# Side chains at the interface of a minibinder and a DRTGG domain

The target, a DRTGG domain from Eubacteriales: MTVGQLIRKGLFGVLNSGNEDSVISNVFSCDLLSLAMTKDLNGCAWFTVIGNVNTIAVAAHTGASCVVLCEKVKPDADALLKAQEHNIALFVSDKPVFDSAAELYAITDV

The starting design, a 73-residue minibinder: MSEEEKRRLAEEYEREMRRLARILDRLLELKERKKRGGGSDDDDEEIRRLIRELAEGFKEFDVLQMEIRRALQ

The predicted pose of the binder on its target:
Amino acid sequence: MTVGQLIRKGLFGVLNSGNEDSVISNVFSCDLLSLAMTKDLNGCAWFTVIGNVNTIAVAAHTGASCVVLCEKVKPDADALLKAQEHNIALFVSDKPVFDSAAELYAITDV
Amino acid sequence: MSEEEKRRLAEEYEREMRRLARILDRLLELKERKKRGGGSDDDDEEIRRLIRELAEGFKEFDVLQMEIRRALQ
Repeated sequence: MTVGQLIRKGLFGVLNSGNEDSVISNVFSCDLLSLAMTKDLNGCAWFTVIGNVNTIAVAAHTGASCVVLCEKVKPDADALLKAQEHNIALFVSDKPVFDSAAELYAITDV
Repeated sequence: MSEEEKRRLAEEYEREMRRLARILDRLLELKERKKRGGGSDDDDEEIRRLIRELAEGFKEFDVLQMEIRRALQ
């Protein structure tokens, strides 16, 4: 599945489209930036409730395909600008982190 | 926690968030320069230094993030 396909499915709200050709092959859940910073997130959709500018910068550093902000978290204004600057797809979900990740995982297995 | 203490916590959070953001911006700039075919041994050393600084900074910042979330509920 690509970011563009995820956008078209309408599963999550879209705040920034990012690179629509980016491949999503796995899910990742983490609210600790110190830990996320150490990962290789290429091909991952990153689910978190931490919506500050550093979440987006870490996503760019680690190669994440997108970020999904869960539990109705709204990104800081600087976070949205950063996502646009680095072409990082940014989504929102009303559901908790696990439920949101499970929904995406279910449609990637089908 | 008093309103004054909440204000000080929020100011510390904002200050540290922006400090780490500047370090990350520099790191991303250097990585982009390397991908475009530029970059030098000096850039590689600075990238390593910035990653070390971020590793330490984010360990402390994660605590601030948890305190802010608890205080604001």

The site on the target is a largely helical surface that includes L33, S34, M37, T38, N54, A57, V58 and H61. Target loops contribute L32, V49, I50, N52 and E71, and the target's D78 and K82 add charges nearby. The binder lays two helices across this surface. All structures and binding effects described here are computed, not measured.

Each mutant is made from, and compared with, the parent sequence, meaning the best design so far. Target residues are identified as such, and all others belong to the binder.

## Helix 1 and the target's helical face

What does L24→M do in the middle of helix 1?

The mutant is predicted to bind much more tightly and becomes the parent sequence. L24 rests against target M37, N54, A57 and V58, and methionine keeps these partners except for N54. No new partner accounts for the gain. One possibility is that the flexible, unbranched chain fits this mostly nonpolar patch better than branched leucine does.

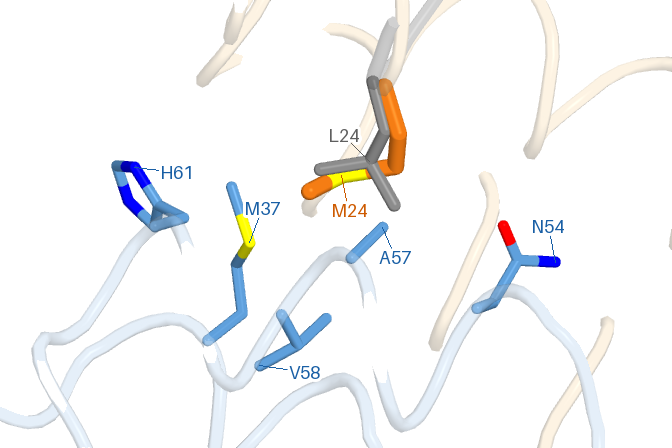
L24→M beside target M37, N54, A57, V58 and H61, with the old side chain gray, the new one orange and target residues blue. Only one of the repeated predictions is pictured each time, with dashes for its possible hydrogen bonds; a bond that most other predictions lack is treated as absent in the text.

How do A21→S and I23→K, both on helix 1, affect binding?

Predicted binding is about the same, and the parent sequence stays. Residue 21 has a backbone hydrogen bond with target N54 as either alanine or serine, so the added hydroxyl appears to be tolerated. Neither isoleucine nor lysine at 23 makes lasting contact with the target.

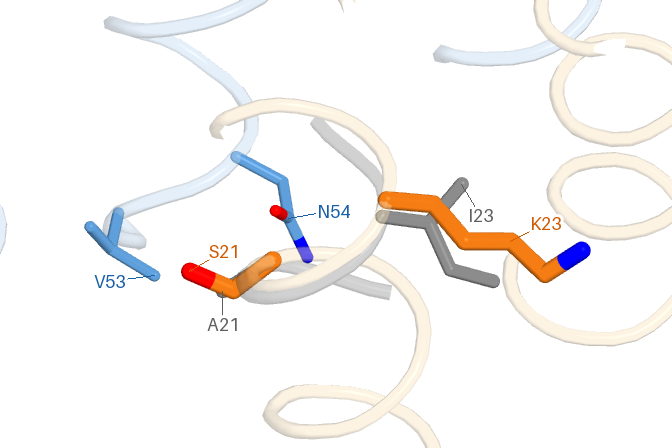
A21→S and I23→K, with target V53 and N54.

What follows when helix 1 takes R18→N and L20→N?

This is a poorer predicted binder and is set aside. R18 forms a salt bridge with target D78, which the shorter, neutral asparagine cannot replace. Residue 20 only grazes target N54 before and after, while Q65 loses its hydrogen bond to target N52. The missing charge pair is a likely cause, though this mutant does not separate the substitutions.

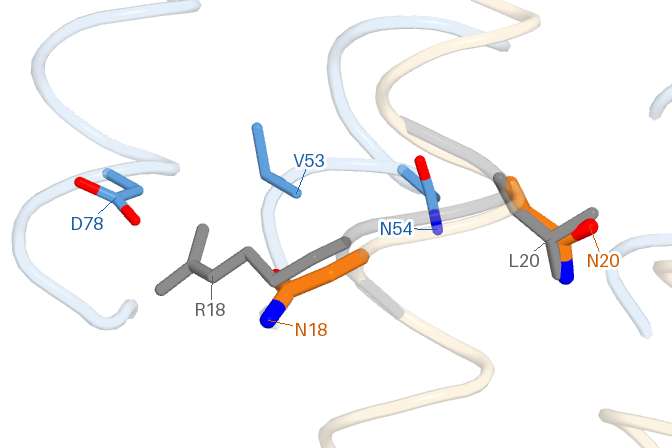
R18→N and L20→N, with target V53, N54 and D78.

## Helix 2 and the flanks of the site

On helix 2, what is the effect of F58→Y with D62→N?

The result is a large predicted loss, so neither is kept. Tyrosine retains phenylalanine's contacts with target L33, S34, M37, N54 and V58 and adds a hydrogen bond to N54. N62 still touches target L32 and bonds to S34, but lacks aspartate's hydrogen bonds to the target backbone at L33 and S34. M24 also parts from target M37, and Q65 from target N52.

A carboxylate is well suited to accepting bonds from neighboring backbone NH groups, and a hydroxyl can be costly to bury. Either substitution, or both, could be responsible.

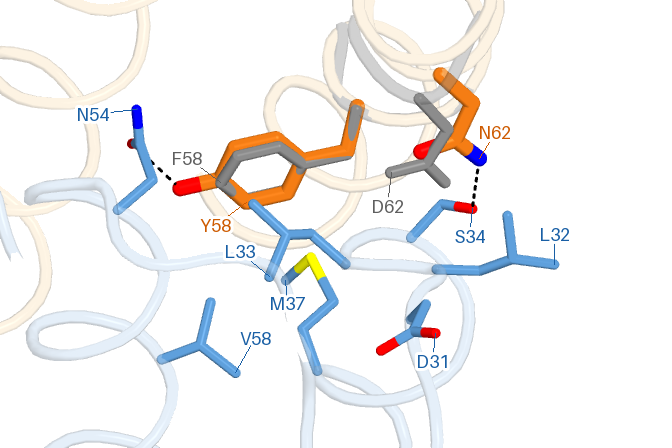
F58→Y and D62→N, with target residues including L32, L33, S34, M37 and N54.

What happens with Q65→F, farther along helix 2?

Predicted binding hardly moves, and the parent sequence keeps Q65. Glutamine lies against target I50 and hydrogen bonds to N52, whereas phenylalanine gives up that bond and covers both V49 and I50. The added nonpolar contact seems to offset the lost polar one.

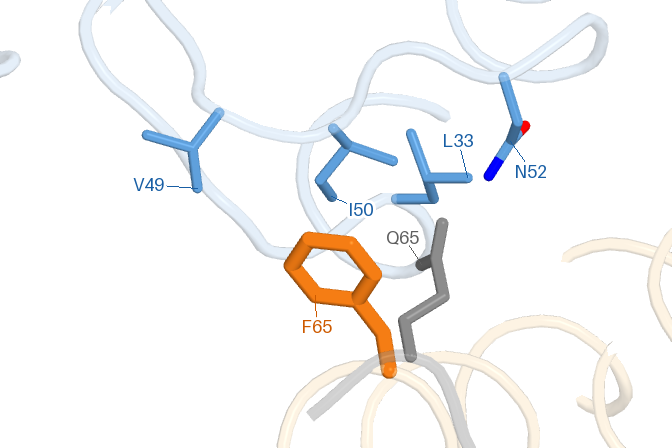
Q65→F beside target L33, V49, I50 and N52.

Back on helix 1, how does L20→N with L28→S fare?

The mutant is predicted to bind much more weakly and is dropped. L28 nestles among target A57, A60, H61 and H86, but the small, polar serine only brushes H86. Contacts also disappear between L27 and target H61, L54 and target M37, and Q65 and target N52. Since residue 20 remains at the fringe of target N54, the loss of leucine's bulk at 28 is the likelier explanation.

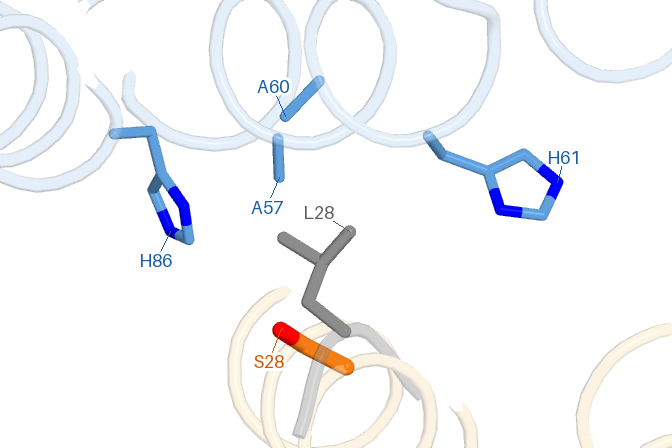
L28→S beside target A57, A60, H61 and H86.

What does combining A55→I with Q65→F do on helix 2?

The pair gives a predicted gain, and both substitutions join M24 in the parent sequence. A55 scarcely reaches target S34, while the larger isoleucine settles against target T38, whose methyl group offers a nonpolar surface. F65 again exchanges the bond to target N52 for contact with V49 alongside I50. Because Q65→F alone makes little difference in the same background, the gain points to I55, either by itself or in concert with F65.

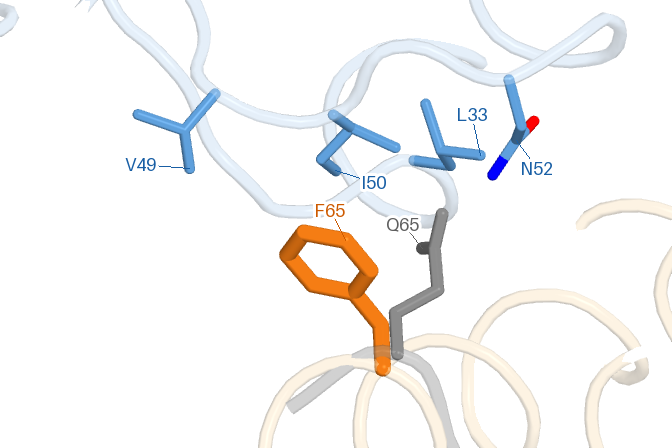
Q65→F in the double mutant, with target L33, V49, I50 and N52.

How does I68→V, near the end of helix 2, compare?

It is about as good a predicted binder as the parent sequence, which stays. Neither side chain holds a contact with the target, so removing a methyl group here presumably leaves the interface undisturbed.

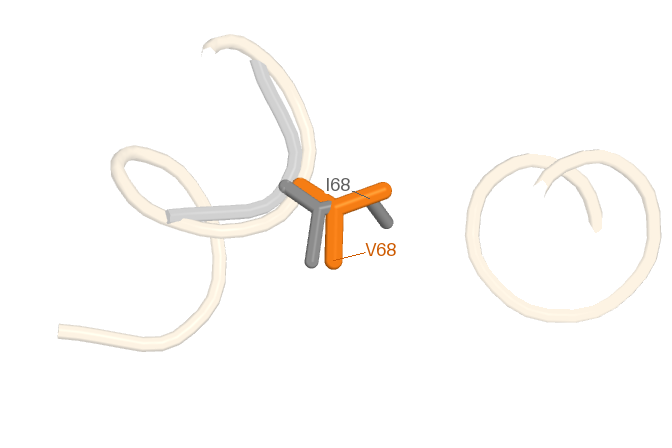
I68→V, with no target residue near enough to be drawn.

What comes of F58→G in the middle of helix 2?

Predicted binding is far weaker, and F58 is retained. Its ring spans target L33, S34, M37, N54 and V58, whereas glycine only skims S34 and M37. M24 loses its contact with target M37, and a new one between F61 and target I50 does not make up the difference. Removing the ring probably leaves a cavity at the center of the interface, and glycine may also loosen the helix.

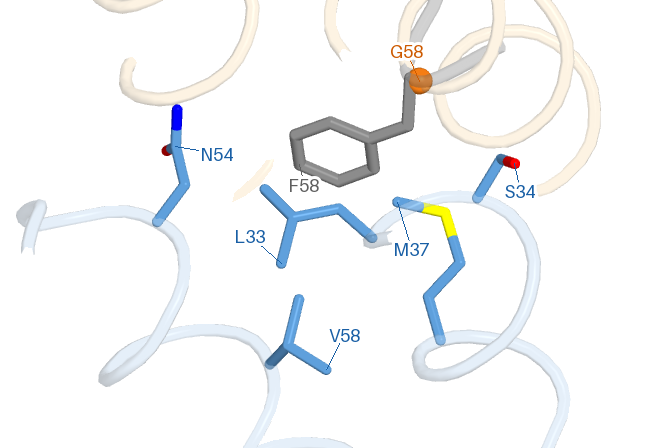
F58→G beside target L33, S34, M37, N54 and V58.

## Around target N54 and the loops

What does L20→N do by itself on helix 1?

There is no appreciable predicted change, so L20 stays. Both side chains merely graze target N54, and new contacts of I55 with target M37 and F61 with target I50 bring no evident benefit. Although the parent sequence has since changed, this supports attributing the earlier losses mainly to R18→N and L28→S.

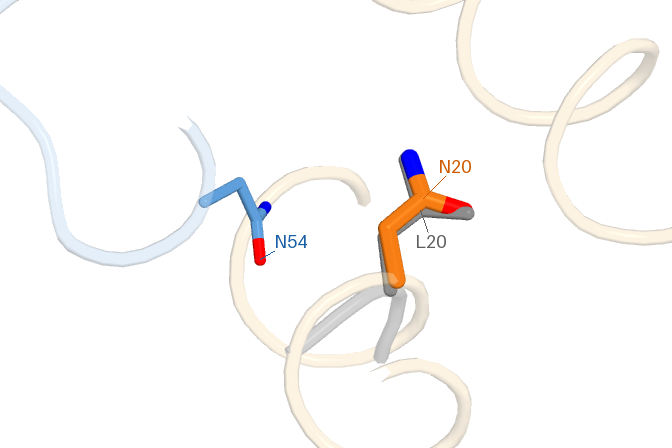
L20→N beside target N54.

What results from L20→I on helix 1 together with R69→H on helix 2?

This mutant is a much poorer predicted binder and is not carried forward. In the parent sequence, R69 lies along target V49 and forms a salt bridge with target E71. Histidine, shorter and mostly uncharged, does neither. I20 makes fuller contact with target N54, and I55 picks up target M37. The lost arginine contacts are the more plausible cause, but a cost from isoleucine cannot be excluded.

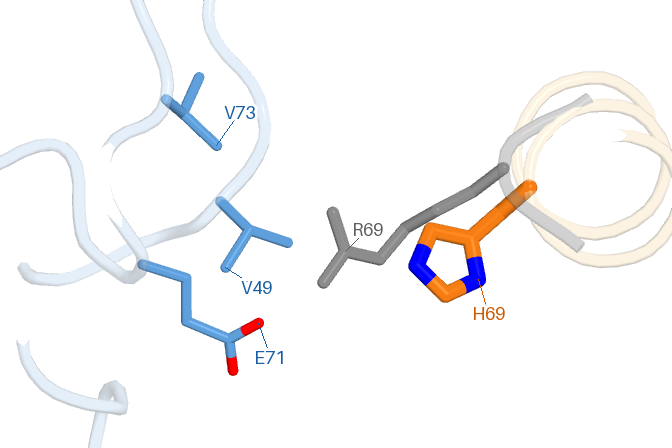
R69→H beside target V49, E71 and V73.

How does helix 1 respond to L20→S and M24→E?

A large predicted loss leaves the parent sequence in place. The mutant cannot be placed reliably on the target, so its contacts are unknown. Beforehand, L20 hardly meets target N54, while M24 sits against target M37, A57 and V58. Putting a carboxylate among those nonpolar groups is probably the main problem, although serine's share is not isolated.

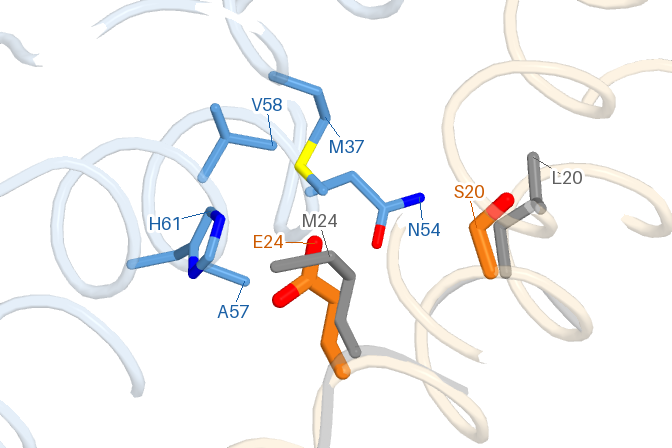
M24→E and L20→S laid onto the parent sequence's pose, with target M37, N54, A57, V58 and H61.

What is the effect of F65→S on helix 2?

The mutant is predicted to bind about as tightly as before, and F65 remains. Serine gives up the ring's contacts with target V49 and I50 and forms no stable replacement, so the contacts alone do not explain the result. Together with Q65→F, it suggests that this position contributes little even when it touches the target.

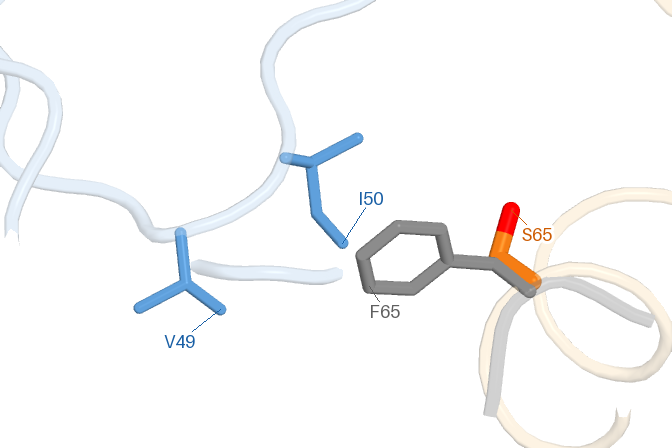
F65→S beside target V49 and I50.

## Both helices across target S34, M37 and N54

What happens when A21→T on helix 1 is paired with K59→W on helix 2?

Predicted binding weakens sharply, and both are discarded. In place of alanine's backbone hydrogen bond with target N54, threonine makes its own bond to N54 and presses on target V53. K59 rests on target S34, which tryptophan only brushes. Elsewhere, R18 loses its salt bridge to target D78, and R69 its contact with target V49. Either the branched threonine or the bulky tryptophan may shift how the binder sits.

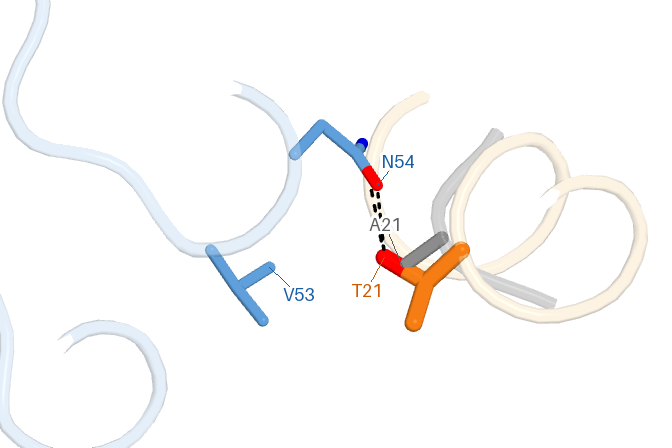
A21→T beside target V53 and N54.

How does M24→K on helix 1 turn out?

It makes a far poorer predicted binder, so M24 stays. No dependable bound arrangement emerges to compare with methionine's contacts at target M37, A57 and V58. Lysine is also long and unbranched, but ends in a charge that is costly to remove from water. Read alongside the leucine and glutamate variants, this suggests that position 24 needs both nonpolar character and a suitable shape.

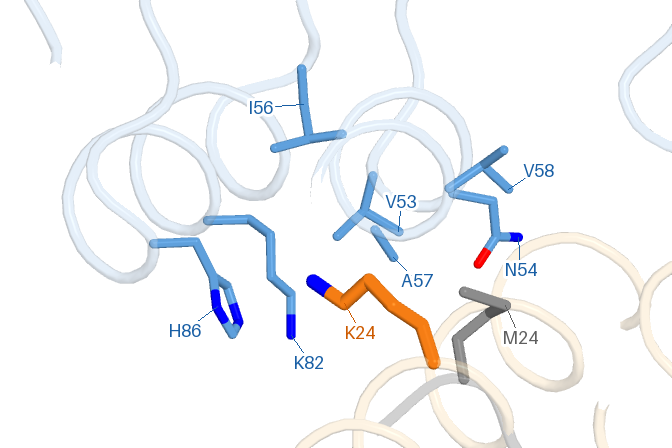
M24→K laid onto the parent sequence's pose, with target residues including V53, N54, A57 and V58.

What does L20→Y do on helix 1?

Predicted binding is essentially level, and the parent sequence is kept. Despite its size, tyrosine makes only glancing contact with target N54, as leucine does. M17 gains contact with target V53 and D62 with target L33, to no clear effect. Position 20 appears to lie at a tolerant edge of the interface.

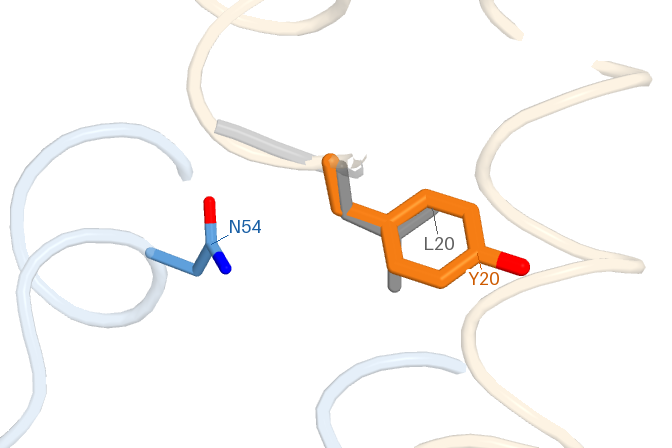
L20→Y beside target N54.

What is the outcome of I55→R with F58→I on helix 2?

The mutant is predicted to bind far more weakly and is rejected. Its position on the target is too uncertain for contacts to be assigned. In the parent sequence, I55 meets target T38 and F58 covers target L33, S34, M37, N54 and V58. Isoleucine may fill the ring's space poorly, and arginine brings a charge to a nonpolar contact, but their effects cannot be separated.

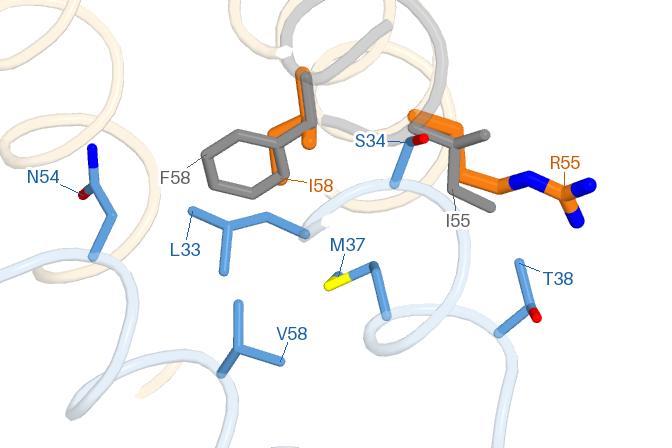
F58→I and I55→R laid onto the parent sequence's pose, with target L33, S34, M37, T38, N54 and V58.

## The whole interface

The best design carries L24→M, A55→I and Q65→F. It is predicted to bind much more tightly than the starting design, through a confidently modelled interface.

Its sequence: MSEEEKRRLAEEYEREMRRLARIMDRLLELKERKKRGGGSDDDDEEIRRLIRELIEGFKEFDVLFMEIRRALQ

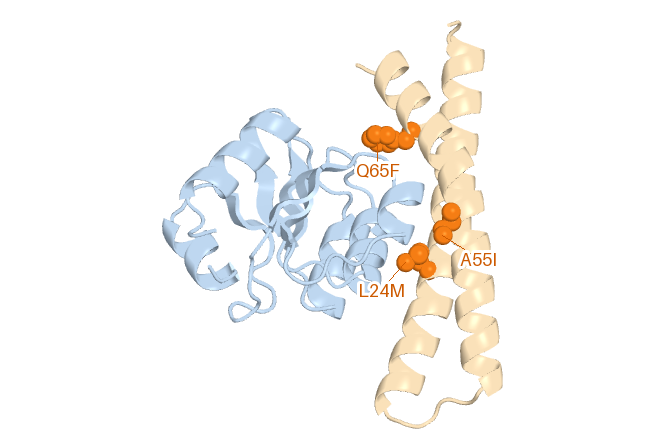
The final complex, with the target pale blue, the binder pale orange and side chains that differ from the start as orange spheres.

The predictions favor a well-filled nonpolar center over target L33, M37, A57 and V58, with methionine at binder position 24 and phenylalanine at 58. These have the most direct support, from single substitutions. Paired substitutions suggest extending that surface with leucine at 28, by target A60 and H61, and isoleucine at 55, on target T38.

Around this center, again on the evidence of pairs, the predictions favor long, positive side chains at 18 and 69 to meet target D78 and E71, and aspartate at 62 to bond with the target backbone at L33 and S34. A small alanine or serine suits 21, while 20, 23, 65 and 68 appear more forgiving.

The changes to avoid, by these predictions, are a charge at 24, removal of the ring at 58, and probably a small polar residue at 28 or the loss of either arginine's salt bridge. Y58 with N62 and T21 with W59 are also disfavored, even though each pair offers the target a new hydrogen bond.